# Antibody variants against a GST N-terminal domain-containing protein

The target, a GST N-terminal domain-containing protein or one domain of it: MKCITIPGKKKTHHVKIYTLSTCGWCKKTKSLLKTLDVEYEYVDVDTLTGEDYRQATKEVKKYNPHRTFPTIVIDNGKHVILGFKDEEIKEKLG

The starting antibody Fv, with heavy and light variable domains: VH: QVQLVQSGAEVKKPGASVKVSCKASGYTLTDYATHWVRQAPGQGLEWMGWILLRIDRTNYAQKVQGRVTMTADTSTSTAYMDLRSLRSDDTAVYYCARGIGEEDEDVWGQGTTVTVSS VL: DIVMTQTPLSLSVTPGQPASISCKSSQSLDSEYTLILLYWYLQKPGQPPQLLIYEVSNRLSGVPDRFSGSGSGTDFTLKISRVEAEDVGIYYCMQIYEGSTTFGQGTKVEIK

The site centers on a target loop containing P65, H66 and R67. Beside it lies a helical stretch with Y53, Y63 and the positively charged R54, K58, K61 and K62, while W25, F69 and V80 offer further surface. Antibody residues carry H: for the heavy chain or L: for the light chain, and residues without a prefix belong to the target. Numbering runs sequentially along each chain.

All structures and outcomes here are computed, and none has been confirmed by experiment. Each round compares one change with the parent sequence, the best design up to that point.

Round 1. H:W50->I, in CDR-H2, is predicted to destabilize the complex. The tryptophan rests against P65 and H66 and hydrogen-bonds to H66, whereas the isoleucine cannot be placed reliably. Losing the broad ring and its hydrogen-bond donor is a plausible cause, and the parent sequence keeps tryptophan.

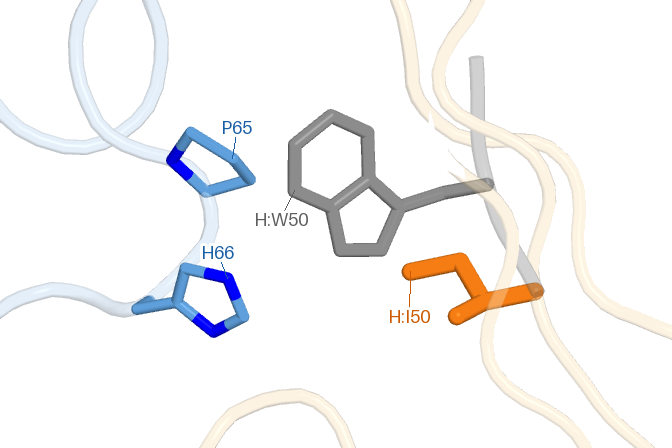
H:W50->I beside P65 and H66, with the old side chain in gray, the new one in orange and target residues in blue. Each close-up shows one of several predicted models, with close polar atoms joined by dashes; the text follows the consensus of the predictions, so the two can differ.

Round 2. In CDR-H3, H:E102->D is predicted to stabilize the complex and is carried forward. Both acids lie against K61 and form a salt bridge with it, but aspartate also pairs with R67. The shorter side chain may hold its charge better between these basic residues. Farther away, L:E32 gains a hydrogen bond to the G24 backbone.

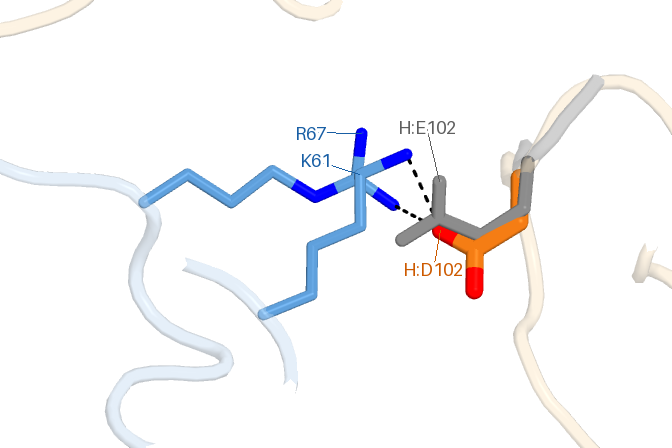
H:E102->D with target residues K61 and R67.

Round 3. The CDR-H2 change H:I55->L is predicted to destabilize the complex, so it is dropped. Isoleucine nestles against Y63 and V80, while the position of leucine is uncertain. The two are equal in size, which suggests that branching close to the backbone matters here.

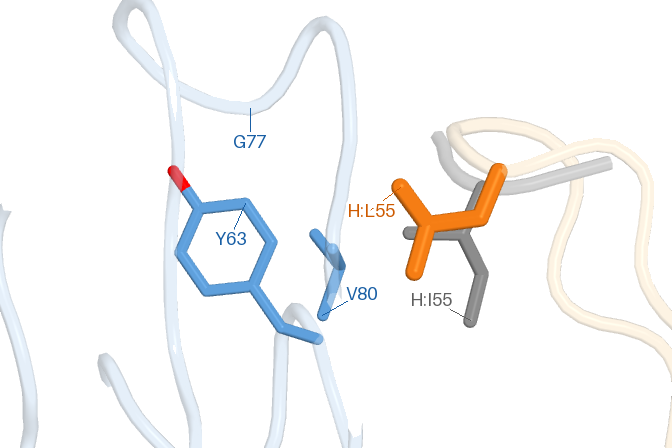
H:I55->L near Y63, G77 and V80 of the target.

Round 4. Next door, H:R54->I is predicted to make the complex less stable, and arginine stays. Isoleucine removes a positive charge close to K62 and still touches K62 and Y63. However, H:I55 loses contact with Y63, L:E32 loses its bond to G24, and the salt bridge from L:E55 to R67 disappears. These losses may outweigh any relief from charge repulsion.

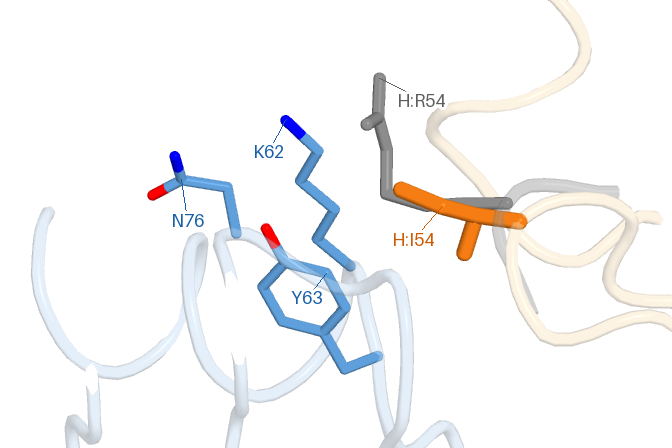
H:R54->I alongside target residues K62, Y63 and N76.

Round 5. L:G99->T, in CDR-L3, is predicted to stabilize the complex and joins the parent sequence. The contacts do not explain this: glycine makes a backbone hydrogen bond to H66, and threonine only brushes that residue. One possibility is that replacing a flexible glycine steadies the loop.

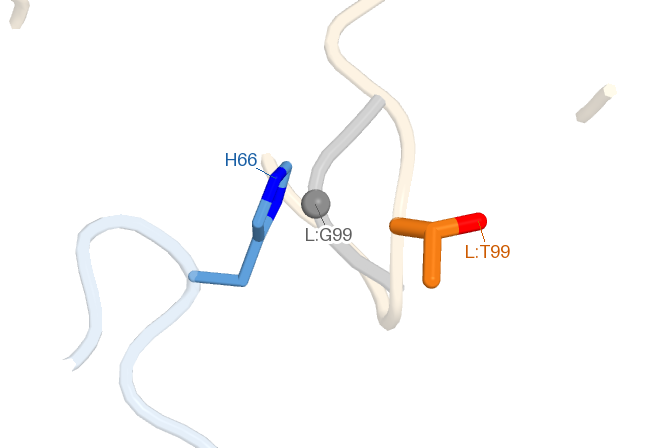
L:G99->T next to the target's H66.

Round 6. With L:E32->V in CDR-L1, the complex is predicted to lose stability, and glutamate is retained. At this stage the glutamate only skims L20, T22, C23 and G24, and valine skims all but G24. Elsewhere L:T34 gains contact with T68 and H:L52 loses contact with K62. No clear cause emerges, though a polar residue may suit this edge of the interface.

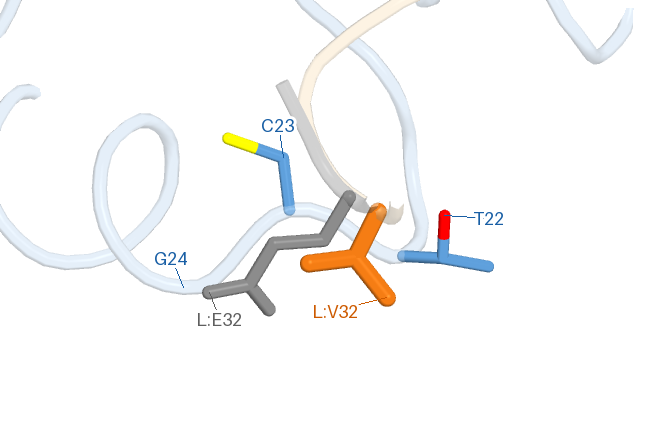
L:E32->V near target residues T22, C23 and G24.

Round 7. L:Y39->R, also in CDR-L1, is predicted to destabilize the complex strongly and is discarded. Tyrosine hydrogen-bonds to R67, but arginine finds no lasting partner on the target. Surrounding contacts shift too: H:D104 pairs with K61, for example, while L:L35 leaves Y53. Replacing a partner of R67 with a like charge is the likely problem.

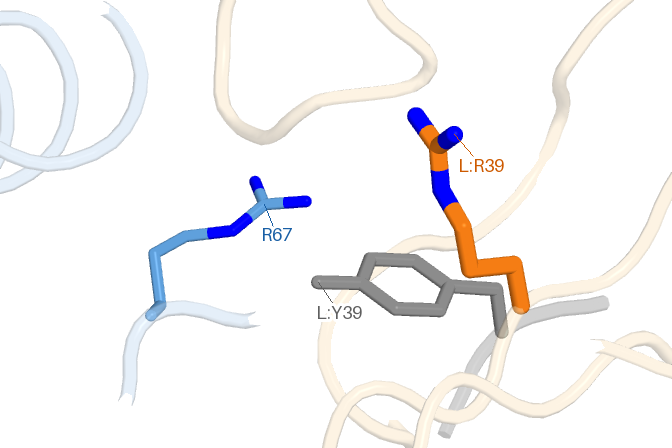
L:Y39->R and the target's R67.

Round 8. H:N59->R, in CDR-H2, is predicted to leave stability about the same, so the parent sequence stands. The asparagine's hydrogen bond to H66 gives way to a glancing contact, and H:L52 slips off K62. A new backbone hydrogen bond between H:I100 and R67 may compensate.

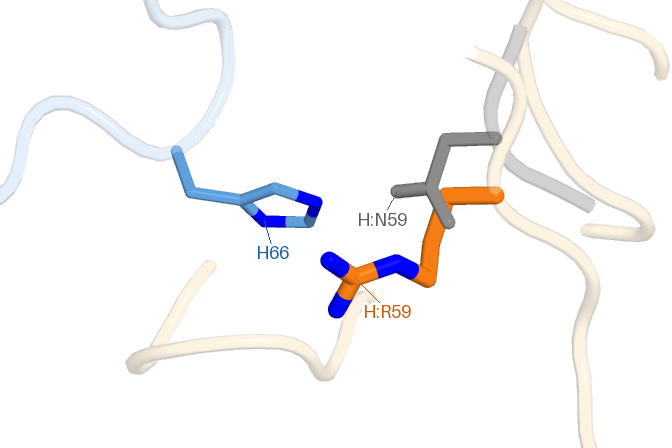
H:N59->R beside target residue H66.

Round 9. A large destabilization is predicted for H:L52->Y in CDR-H2, and leucine remains. Leucine fits against K62, Y63 and P65. Tyrosine keeps the Y63 and P65 contacts and hydrogen-bonds to the K62 backbone, but H:R54 loses its packing with K62, H:I55 with Y63, and H:E105 with K58. The larger ring seems to disturb its neighbors more than new contacts elsewhere with K61 and R67 can repay.

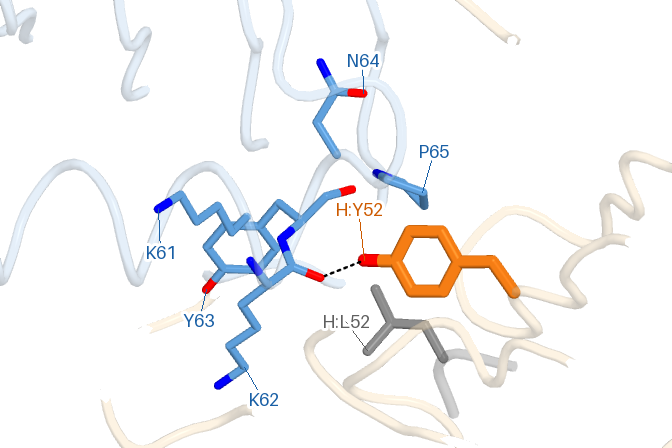
H:L52->Y with the target stretch from K61 to P65.

Round 10. In CDR-L3, L:T101->F is predicted to stabilize the complex and is kept. Threonine hardly reaches H66, whereas phenylalanine lies against both P65 and H66, probably giving their rings a better nonpolar surface to meet. Backbone hydrogen bonds also appear from H:I100 to R67 and from L:Y97 to H66, and H:D104 pairs with the target's R54. In exchange, H:L52 loses contact with K62 and L:E55 its salt bridge to R67.

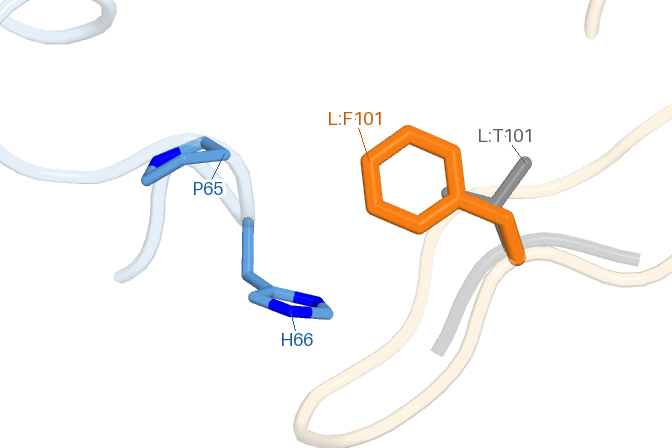
L:T101->F with P65 and H66 of the target.

Round 11. H:I55->V is predicted to be roughly neutral, and isoleucine stays in CDR-H2. Valine covers the same Y63 and V80 patch. Elsewhere L:E55 regains its salt bridge to R67, while the bonds from H:I100 to R67 and H:E103 to R54 lapse. Valine shares the beta branch that leucine lacks, supporting the idea that shape matters at this position.

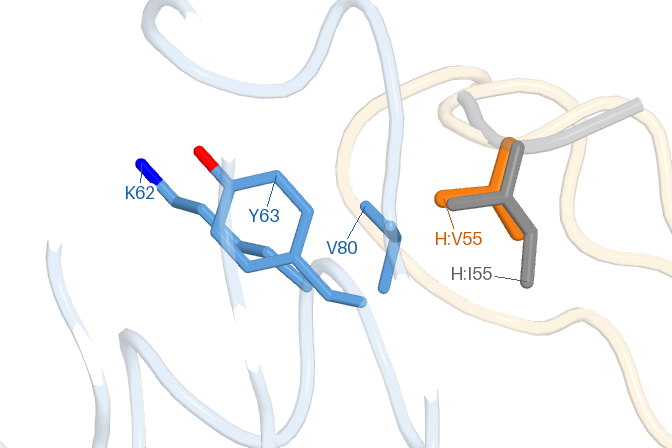
H:I55->V among target residues K62, Y63 and V80.

Round 12. L:E55->L, in CDR-L2, is predicted to destabilize the complex sharply and is set aside. Glutamate hydrogen-bonds to Y53, while leucine makes only faint contact with it. No other contacts shift, so the missing polar partner for the tyrosine is the simplest explanation. Removing an acid near a basic surface may add to the cost.

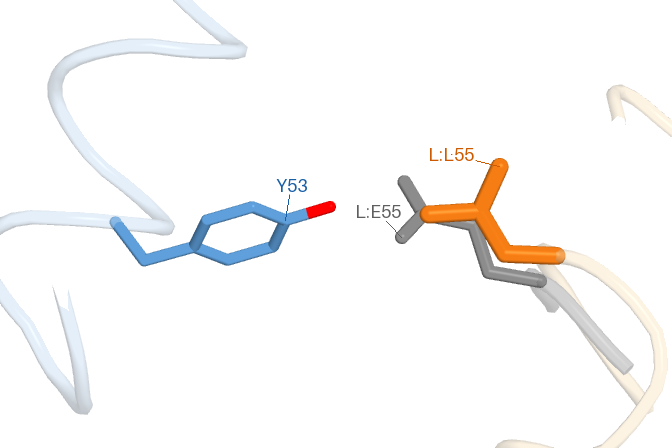
L:E55->L beside the target's Y53.

Round 13. Back in CDR-L3, L:F101->Q is predicted to destabilize the complex, leaving phenylalanine in place. Glutamine hydrogen-bonds to H66 but gives up the packing against P65 and H66. Hydrogen bonds from H:R57 to V80, H:N59 to H66 and H:I100 to R67 also vanish. With both threonine and glutamine ranking below phenylalanine, this position appears to prefer an aromatic surface to a polar group.

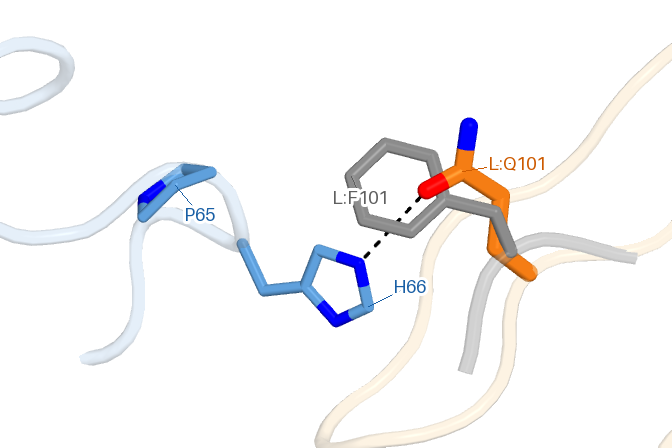
L:F101->Q near target residues P65 and H66.

Round 14. The CDR-H1 change H:D31->E is predicted to stabilize the complex and enters the parent sequence. Either acid merely grazes K62, so the benefit may be indirect. H:D102 gains a salt bridge to K58, and the target's R54 picks up packing from H:E103 and a hydrogen bond from the framework residue L:Y54.

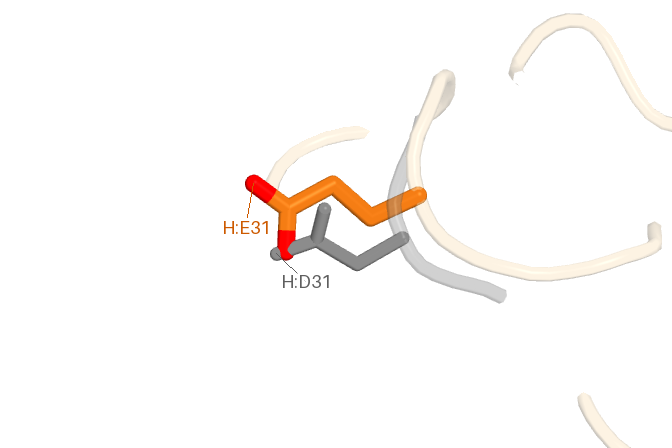
H:D31->E, with no target residue close enough to be drawn.

Round 15. For H:I100->Y in CDR-H3, the prediction is a less stable complex, and isoleucine is retained. The backbone hydrogen bond to R67 is lost, and tyrosine scarcely meets K61. Although L:E55 pairs with R67 again, H:D102 loses its salt bridge to K58, and H:E103 loses its packing with R54 and its salt bridge to K61. The bulky ring may push the loop's acids out of position.

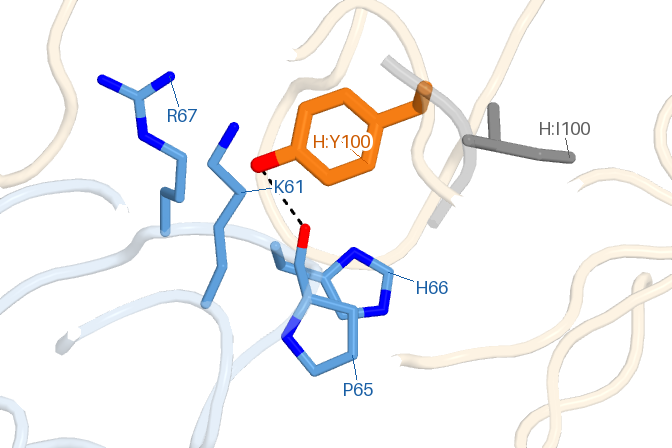
H:I100->Y with target residues K61, P65, H66 and R67.

Round 16. In the same loop, H:G101->D is predicted to destabilize the complex and is not kept. Aspartate trades glycine's backbone hydrogen bond to R67 for a salt bridge, and adds a backbone bond to K61. Meanwhile H:A33 leaves P65, H:I100 loses its bond to R67, and H:D102 no longer pairs with K58. Even a complementary charge can apparently cost more than it brings where the loop's fit favors glycine.

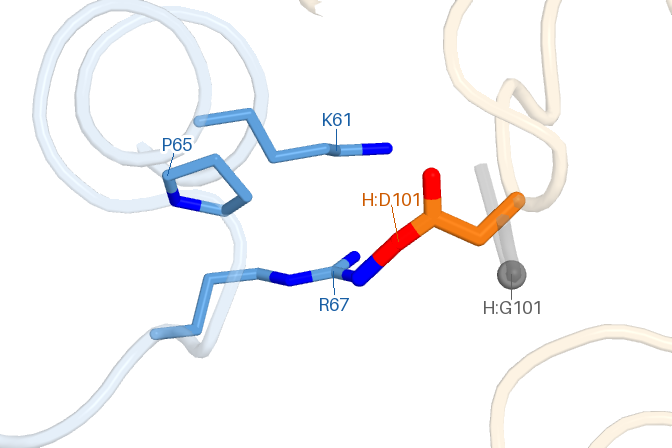
H:G101->D near K61, P65 and R67 of the target.

Round 17. L:S100->Y, in CDR-L3, is predicted to have little effect on stability, so serine stays. Both residues make only marginal contact with H66, suggesting that the added ring has little to engage. H:E103 loses its packing and L:Y54 its hydrogen bond with the target's R54, at no evident cost.

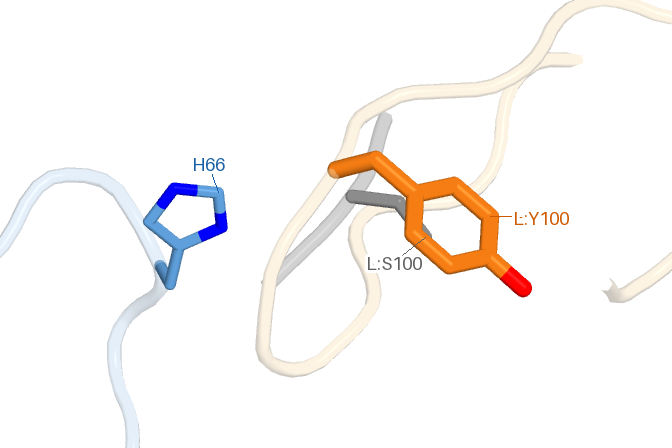
L:S100->Y next to target residue H66.

The best design in the series carries H:D31->E + H:E102->D + L:G99->T + L:T101->F. It is predicted to form a far more stable complex than the starting antibody, and its interface is modelled with confidence.

Its sequence: VH: QVQLVQSGAEVKKPGASVKVSCKASGYTLTEYATHWVRQAPGQGLEWMGWILLRIDRTNYAQKVQGRVTMTADTSTSTAYMDLRSLRSDDTAVYYCARGIGDEDEDVWGQGTTVTVSS VL: DIVMTQTPLSLSVTPGQPASISCKSSQSLDSEYTLILLYWYLQKPGQPPQLLIYEVSNRLSGVPDRFSGSGSGTDFTLKISRVEAEDVGIYYCMQIYETSFTFGQGTKVEIK

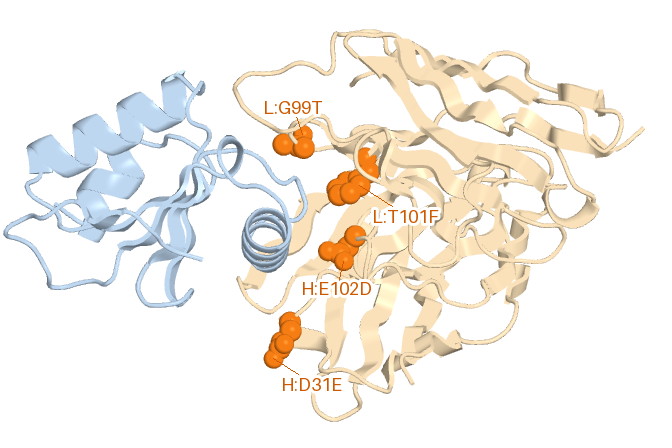
The whole final complex, with the target in pale blue, the antibody in pale orange and side chains that differ from the start as orange spheres.

Against this target, the predictions favor aromatic rings around P65 and H66, supplied by H:W50 and L:F101. Near Y63 they favor moderately sized aliphatic side chains: leucine at H:52 and beta-branched isoleucine or valine at H:55, with arginine retained at H:54. The basic helix is met by the acids H:D102, H:E103 and H:D104, with aspartate preferred to glutamate at H:102. The light chain supplies polar partners that appear especially important, L:Y39 for R67 and L:E55 for Y53. L:Y33 also engages W25 and F69, although no variant tests it. At the margins, H:E31, L:E32 and L:T99 are preferred for less clear reasons.

The predictions argue most strongly against a positive charge at L:39, a nonpolar residue at L:55 and a large ring at H:52. They also disfavor added bulk at H:I100 and H:G101, whose backbones meet R67. A new hydrogen bond or salt bridge is most promising when it leaves the neighboring packing intact.